Q: The target is a histidine kinase dimerization/phospho-acceptor domain-containing protein from Gammaproteobacteria.

Target sequence: IAQSALRTQMVNELEHAKVTSETERLRSALLYSVSHDLRSPLDSILGAADTLANSKAEMTEQDQQDLLETLHLEGESLHRSIPTLLDMT

Starting minibinder: DESKEEKEELKERVLSDLRSLIEIFQEQFDLLERRLDEPPPDGPGRDELREELDLIGSMLAVLRAAMRLVENL

Here is the predicted structure of the unmutated complex.
Amino acid sequence: IAQSALRTQMVNELEHAKVTSETERLRSALLYSVSHDLRSPLDSILGAADTLANSKAEMTEQDQQDLLETLHLEGESLHRSIPTLLDMT
Amino acid sequence: DESKEEKEELKERVLSDLRSLIEIFQEQFDLLERRLDEPPPDGPGRDELREELDLIGSMLAVLRAAMRLVENL
């Protein structure tokens, strides 16, 4: 019983909050550091999606498929550019 | 007809990619918001946290807009 209360106190310690804070800080810093590099692929994704939504009638089926392929490749590129943060946690 | 099936498969993969990215950035956005409410004593300052929040927020806005456009294809 006394050990359980002590463990609870240790969970609330500044050390525990500090470790959690450092993990969150590392993830945030990592995501922030790559965010500037991600802007161009994100803009490409939005532009391709916008073209598909607004110019579909002017496109062949092949053109639409090519744009969807571009969207997929850019999405994969983004996943590759972000460190595997989900796997690290 | 086969072309339509390939297009729908690509659309679903794009949506899955966008959904995964939104989850990653939304989780970080939520963490940054908590840090603004309870800033750690040794962490980045409030201005730095707000800059990070603004950047992640703008990327979320782009991702969500793209997802809405693809969903309506």

A: Every structure and effect on binding described here comes from computation, not experiment.

Q: Are Val62→Ile and Val70→Gln worth making in the binder's second helix? Val62 rests on target Leu42 and Leu46, while Val70 grazes target Ala49 and Leu71.

A: Probably not. Predicted binding falls sharply, and no reliable pose emerges. Extra bulk or a polar amide may disrupt this nonpolar surface.

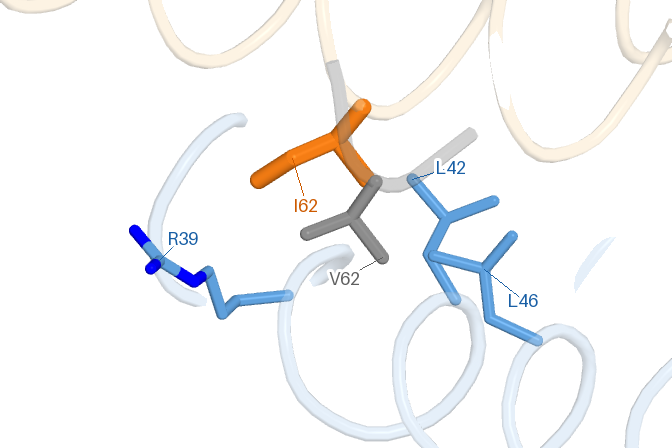
Val62→Ile near target Leu42 and Leu46, with the old side chain gray, the new orange and target residues blue. These views use one predicted model apiece and draw its polar contacts as dashes; only those that persist from model to model count as bonds in the text.

Q: Binder Ala66 touches target Leu46, and the terminal Leu73 touches target Leu52 and Ala53. Does Ala66→Glu with Leu73→Tyr bind more tightly?

A: No, predicted binding is far weaker, without a trustworthy pose. A charge against leucine or a crowded tip could be responsible.

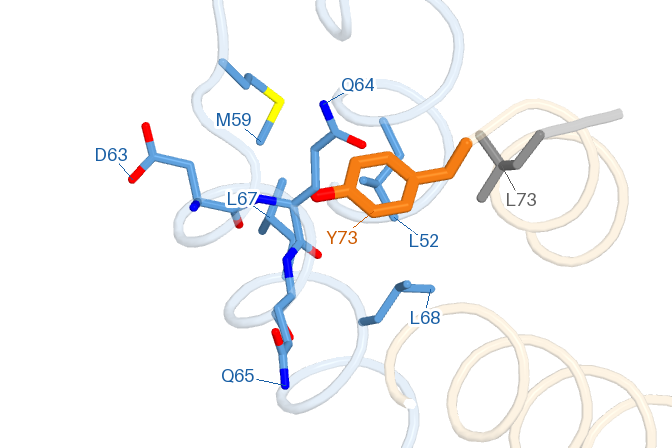
Leu73→Tyr overlaid on the parent pose, near target Leu52 and Leu68.

Q: In the first helix, Leu21 contacts target Leu78 and His79, and Leu32 brushes target Ser28. Do Leu21→Arg and Leu32→Phe cost affinity?

A: Yes, predicted affinity drops steeply and the pose is uncertain. Arginine may bury its charge beside target Leu78, though the phenylalanine could also interfere.

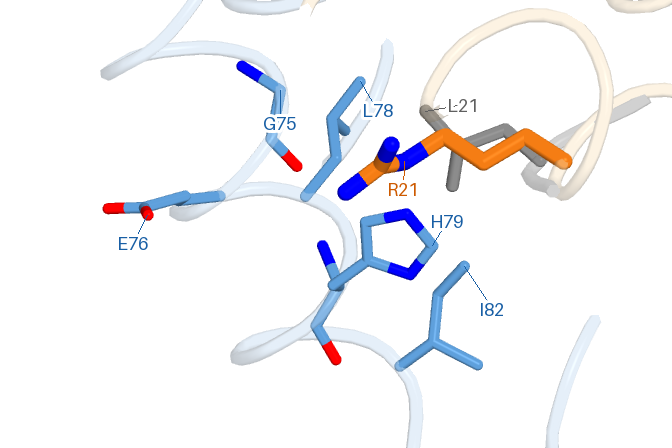
Leu21→Arg overlaid on the parent pose, near target Leu78 and His79.

Q: Do Ala65→Glu and Leu73→Ala loosen the binder's hold? Ala65 skims target Leu46, and Leu73 meets target Leu52 and Ala53.

A: No, the modelled hold is firmer, and this mutant becomes the parent sequence. Glu65 lies against target Leu46, while Ala73 keeps both contacts and adds a backbone hydrogen bond to target Lys56. A smaller tip may seat better, though either mutation could contribute.

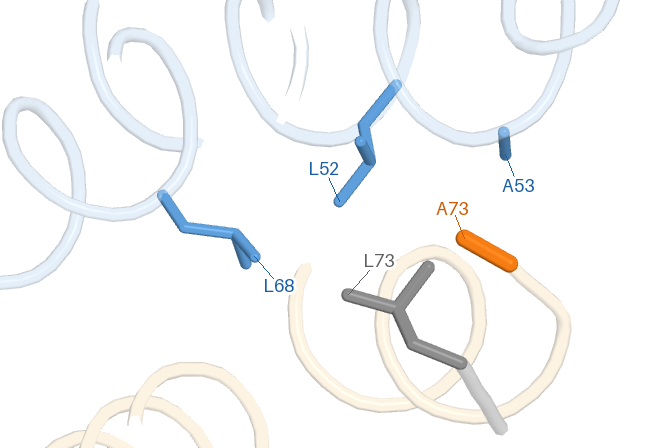
Leu73→Ala beside target Leu52 and Ala53.

Q: Is Gln28→Arg with Glu48→Thr worthwhile? Gln28 leans on target Leu31, and Glu48, in the second helix, has no lasting target contact.

A: Probably, yes. A gain is predicted, and both carry forward. The pose shifts, with Arg28 reaching target Leu86 and hydrogen-bonding to target Thr89. Thr48 touches target Arg27 and hydrogen-bonds to target Glu24, which glutamate might have repelled.

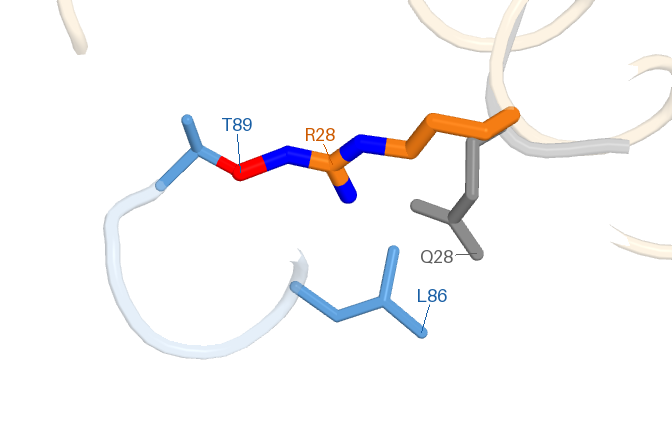
Gln28→Arg near target Leu86 and Thr89, with the old binder overlaid on the new pose.

Q: Do Arg28→Trp, Gly43→Leu and Glu52→Asp tighten binding? Arg28 has those new contacts, loop residue Gly43 grazes target Glu24 and Arg27, and Glu52 touches target Leu31.

A: No, predicted binding is weaker. Trp28 covers target Leu31, Leu85 and Leu86 but loses the Thr89 bond. Asp52 bonds to target Ser28, and Leu43 finds no steady partner. Neighboring loop contacts disappear, suggesting glycine's flexibility matters.

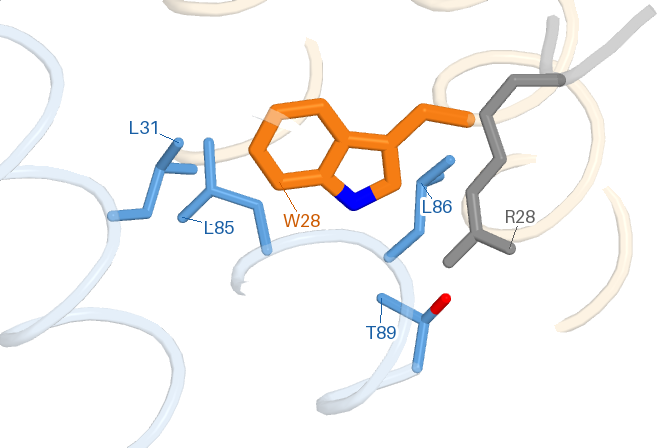
Arg28→Trp among target Leu31, Leu85, Leu86 and Thr89.

Q: Do we lose affinity with Glu6→Arg, Leu21→Ser and Met59→Phe? On the target, Glu6 brushes Gln65, Leu21 contacts Gly75, Leu78 and His79, and Met59 contacts Leu38, Leu42 and Leu85.

A: No, predicted affinity rises, making this the parent sequence. Arg6 forms a salt bridge with target Glu69, and Phe59 nestles against target Val34, Leu38 and Leu42. Ser21 makes only light contact, while binder Asp17 and Ser20 gain packing. Charge pairing and aromatic burial are plausible causes, but no mutation is isolated.

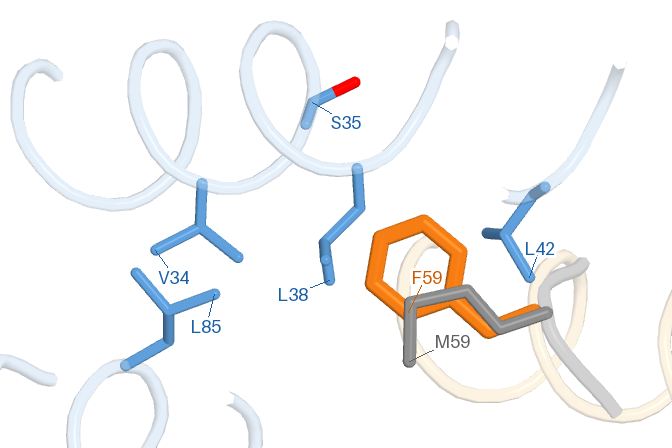
Met59→Phe against target Val34, Leu38 and Leu42.

Q: Phe25 sits on target Ile82 and Leu86, and Leu69 on target Ala49, Asp50 and Ala53. Do Phe25→Tyr and Leu69→Phe weaken the hold?

A: Yes, greatly, in the prediction. Tyr25 trades target Leu86 for Leu85, Phe69 adds target Leu46, and binder Asp17 and Ser20 lose packing. The larger side chains may wedge the helices away.

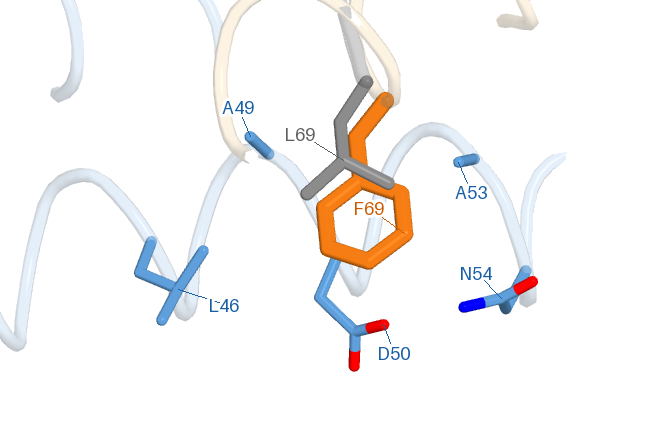
Leu69→Phe near target Leu46, Ala49, Asp50 and Ala53.

Q: Are Leu18→Met and Phe25→Ile worth trying? Leu18 only skims target Ile45, while Phe25 spans target Ile82 and Leu86.

A: Probably not, as binding is predicted to fall. Met18 stays marginal, and Ile25 keeps only target Ile82, perhaps lacking the reach to cover both.

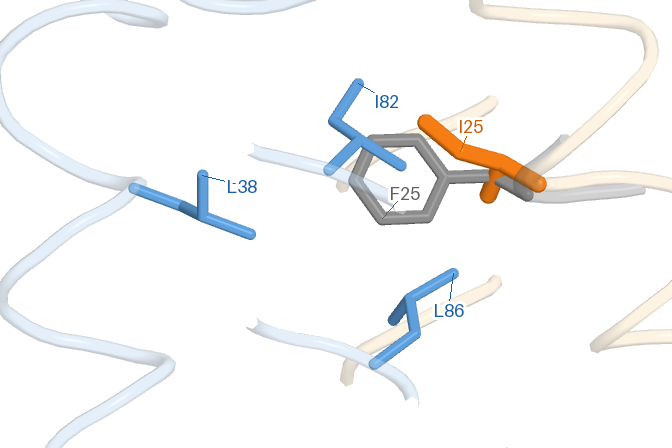
Phe25→Ile near target Ile82 and Leu86.

Q: Leu10 lies against target Gln65, Leu68 and Glu69. Asp17 hydrogen-bonds to target His72 and touches Gly75 and Glu76. Does Leu10→Arg with Asp17→Val bind more tightly?

A: No, predicted binding is essentially unchanged, so the parent sequence stays. Arg10 pairs with target Glu69 and bonds to Gln65, but Val17 loses its hydrogen bond and binder Ser3 releases target Gln65. Gains and losses may cancel.

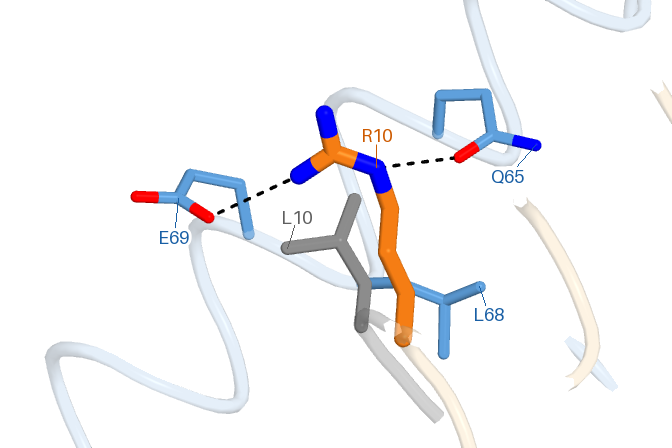
Leu10→Arg beside target Gln65, Leu68 and Glu69.

Q: Do Glu52→Lys and Ala73→Arg cost affinity? Glu52 touches target Leu31 and hydrogen-bonds to Thr89, while Ala73 meets target Leu52, Ala53 and Lys56.

A: Yes, predicted affinity falls. Lys52 loses that bond and sits near the like charge of target Arg27. Arg73 bonds to target Leu52's backbone but gives up Ala53 and Lys56, consistent with a preference for a small tip.

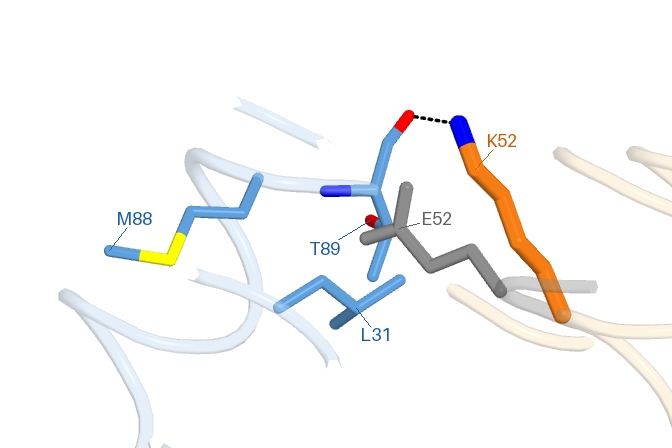
Glu52→Lys near target Leu31 and Thr89.

Q: Do Leu18→Ile, Glu52→Asp and Phe59→Ala reduce the hold? On the target, Leu18 grazes Ile45, Glu52 meets Leu31 and Thr89, and Phe59 covers Val34, Leu38 and Leu42.

A: Yes, the modelled hold is reduced. Ile18 has no stable contact, Asp52 merely touches target Thr89, and Ala59 scarcely reaches target Leu42. The vacated hydrophobic space is a likely contributor.

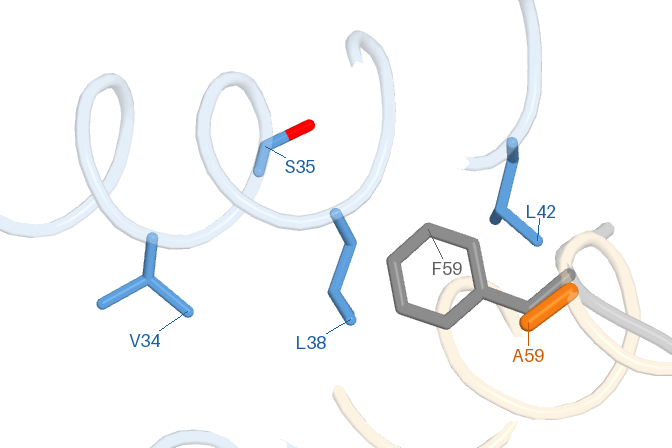
Phe59→Ala near target Val34, Leu38 and Leu42.

Q: Is Glu52→Asp worthwhile alongside Leu63→Tyr? Glu52 bonds to target Thr89, and Leu63 rests on target Leu42.

A: Probably not, since weaker binding is expected. Asp52 swaps that bond for a salt bridge to target Arg27, and Tyr63 adds target Leu78. Binder Asp17 and Ser20 lose packing, so the ring may push the first helix aside.

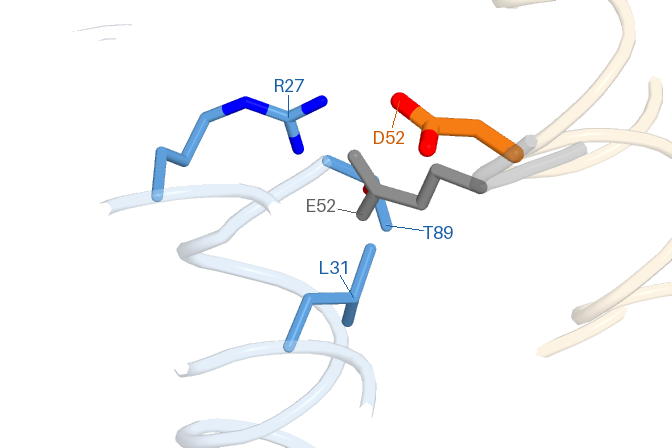
Glu52→Asp near target Arg27, Leu31 and Thr89.

Q: Do Ile24→Val, Pro44→Gln and Leu69→Val strengthen binding? On the target, Ile24 touches Ile82, the loop's Pro44 touches Arg27, and Leu69 spans Ala49, Asp50 and Ala53.

A: No, predicted binding is much weaker. Val24 keeps its partner, Gln44 has no steady one, and Val69 retains only target Ala49. Valine may be too short there.

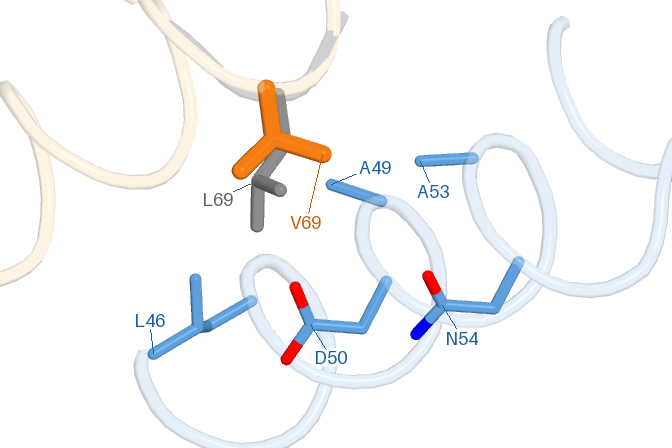
Leu69→Val near target Ala49, Asp50 and Ala53.

Q: Do we lose affinity with Asp17→Val, Gly45→Gln and Thr48→Asn? Asp17 hydrogen-bonds to target His72, while Thr48 and the backbone of loop residue Gly45 bond to target Glu24.

A: No, predicted affinity is kept, and the parent sequence stands. Val17 trades its bond for contact with target His79. Gln45 leans on target Glu24, and Asn48 still bonds to it, probably preserving that anchor.

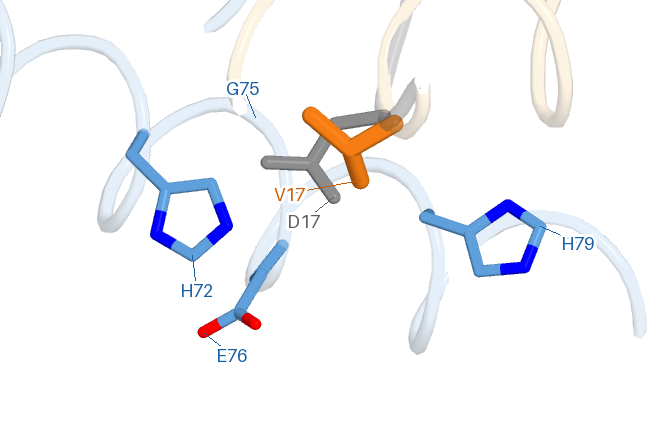
Asp17→Val among target His72, Gly75, Glu76 and His79.

Q: Phe59 contacts target Val34, Leu38 and Leu42, and Leu63 shares Leu42. Do Phe59→Tyr and Leu63→Lys loosen the hold?

A: Yes, the predicted loss is large, with no dependable pose. Burying a hydroxyl and a charge among these nonpolar residues is probably costly.

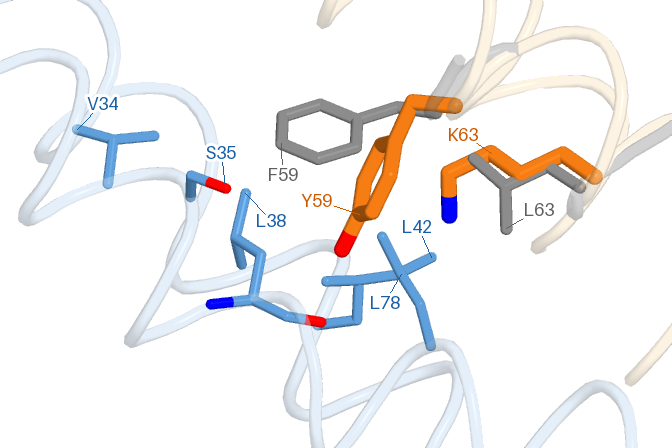
Phe59→Tyr and Leu63→Lys overlaid on the parent pose, near target Val34, Leu38 and Leu42.

Q: Are Arg6→Tyr and Pro44→Gln worth making? Arg6 touches target Gln65 and pairs with Glu69, and Pro44 rests on target Arg27.

A: Not for binding, where little change is expected. Tyr6 hydrogen-bonds to target Glu69 and Gln44 to target Thr20, apparently replacing what is lost. The parent sequence remains.

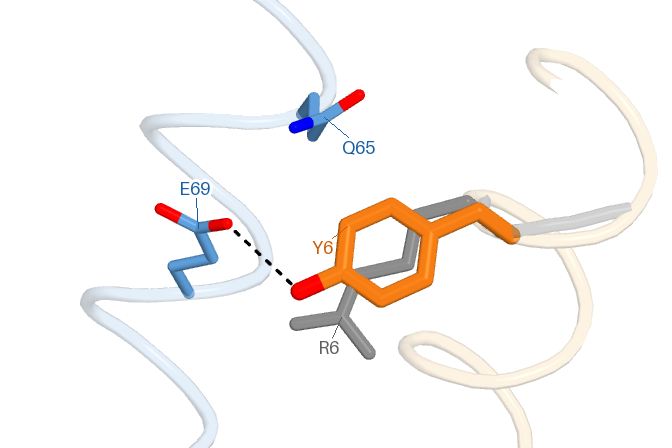
Arg6→Tyr beside target Gln65 and Glu69.

Q: Which design is best overall?

A: The parent sequence carrying Glu6→Arg, Leu21→Ser, Gln28→Arg, Glu48→Thr, Met59→Phe, Ala65→Glu and Leu73→Ala. It has a confidently modelled interface and far better predicted binding than the start.

Final sequence: DESKERKEELKERVLSDLRSSIEIFQERFDLLERRLDEPPPDGPGRDTLREELDLIGSFLAVLREAMRLVENA

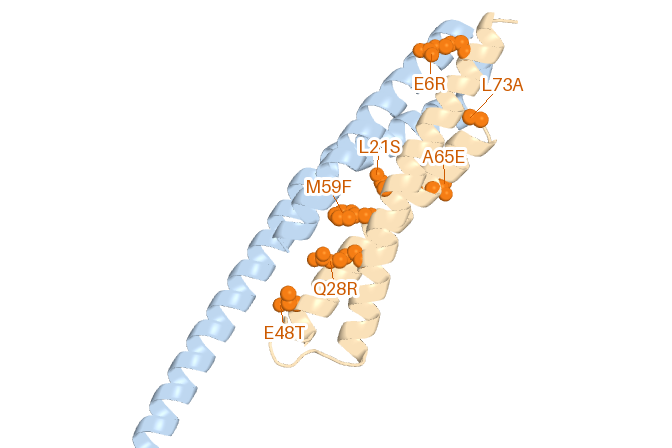
The final complex, with the target pale blue, the binder pale orange and changed side chains as orange spheres.

Q: What does this target want from a binder?

A: The predictions favor a closely fitted hydrophobic center, though mutations came in groups, so individual preferences are inferred. Binder Phe59, Val62, Leu63 and Ala66 cover the target's stripe of Val34, Leu38, Leu42 and Leu46. Binder Ile24 and Phe25 cover target Ile82 and Leu86. Leucine seems the best fit at binder position 69, with a small residue at 73.

Around the edges, the predictions favor polar partners: binder Arg6 or Tyr6 for target Glu69, Arg28 and Glu52 for target Thr89, and Thr48 or Asn48 for target Glu24. Binder positions 10, 17 and 44 appear tolerant.

Avoid charges or hydroxyls in the hydrophobic center, shorter side chains at binder positions 25, 59 and 69, and extra bulk at 63, 69 and 73.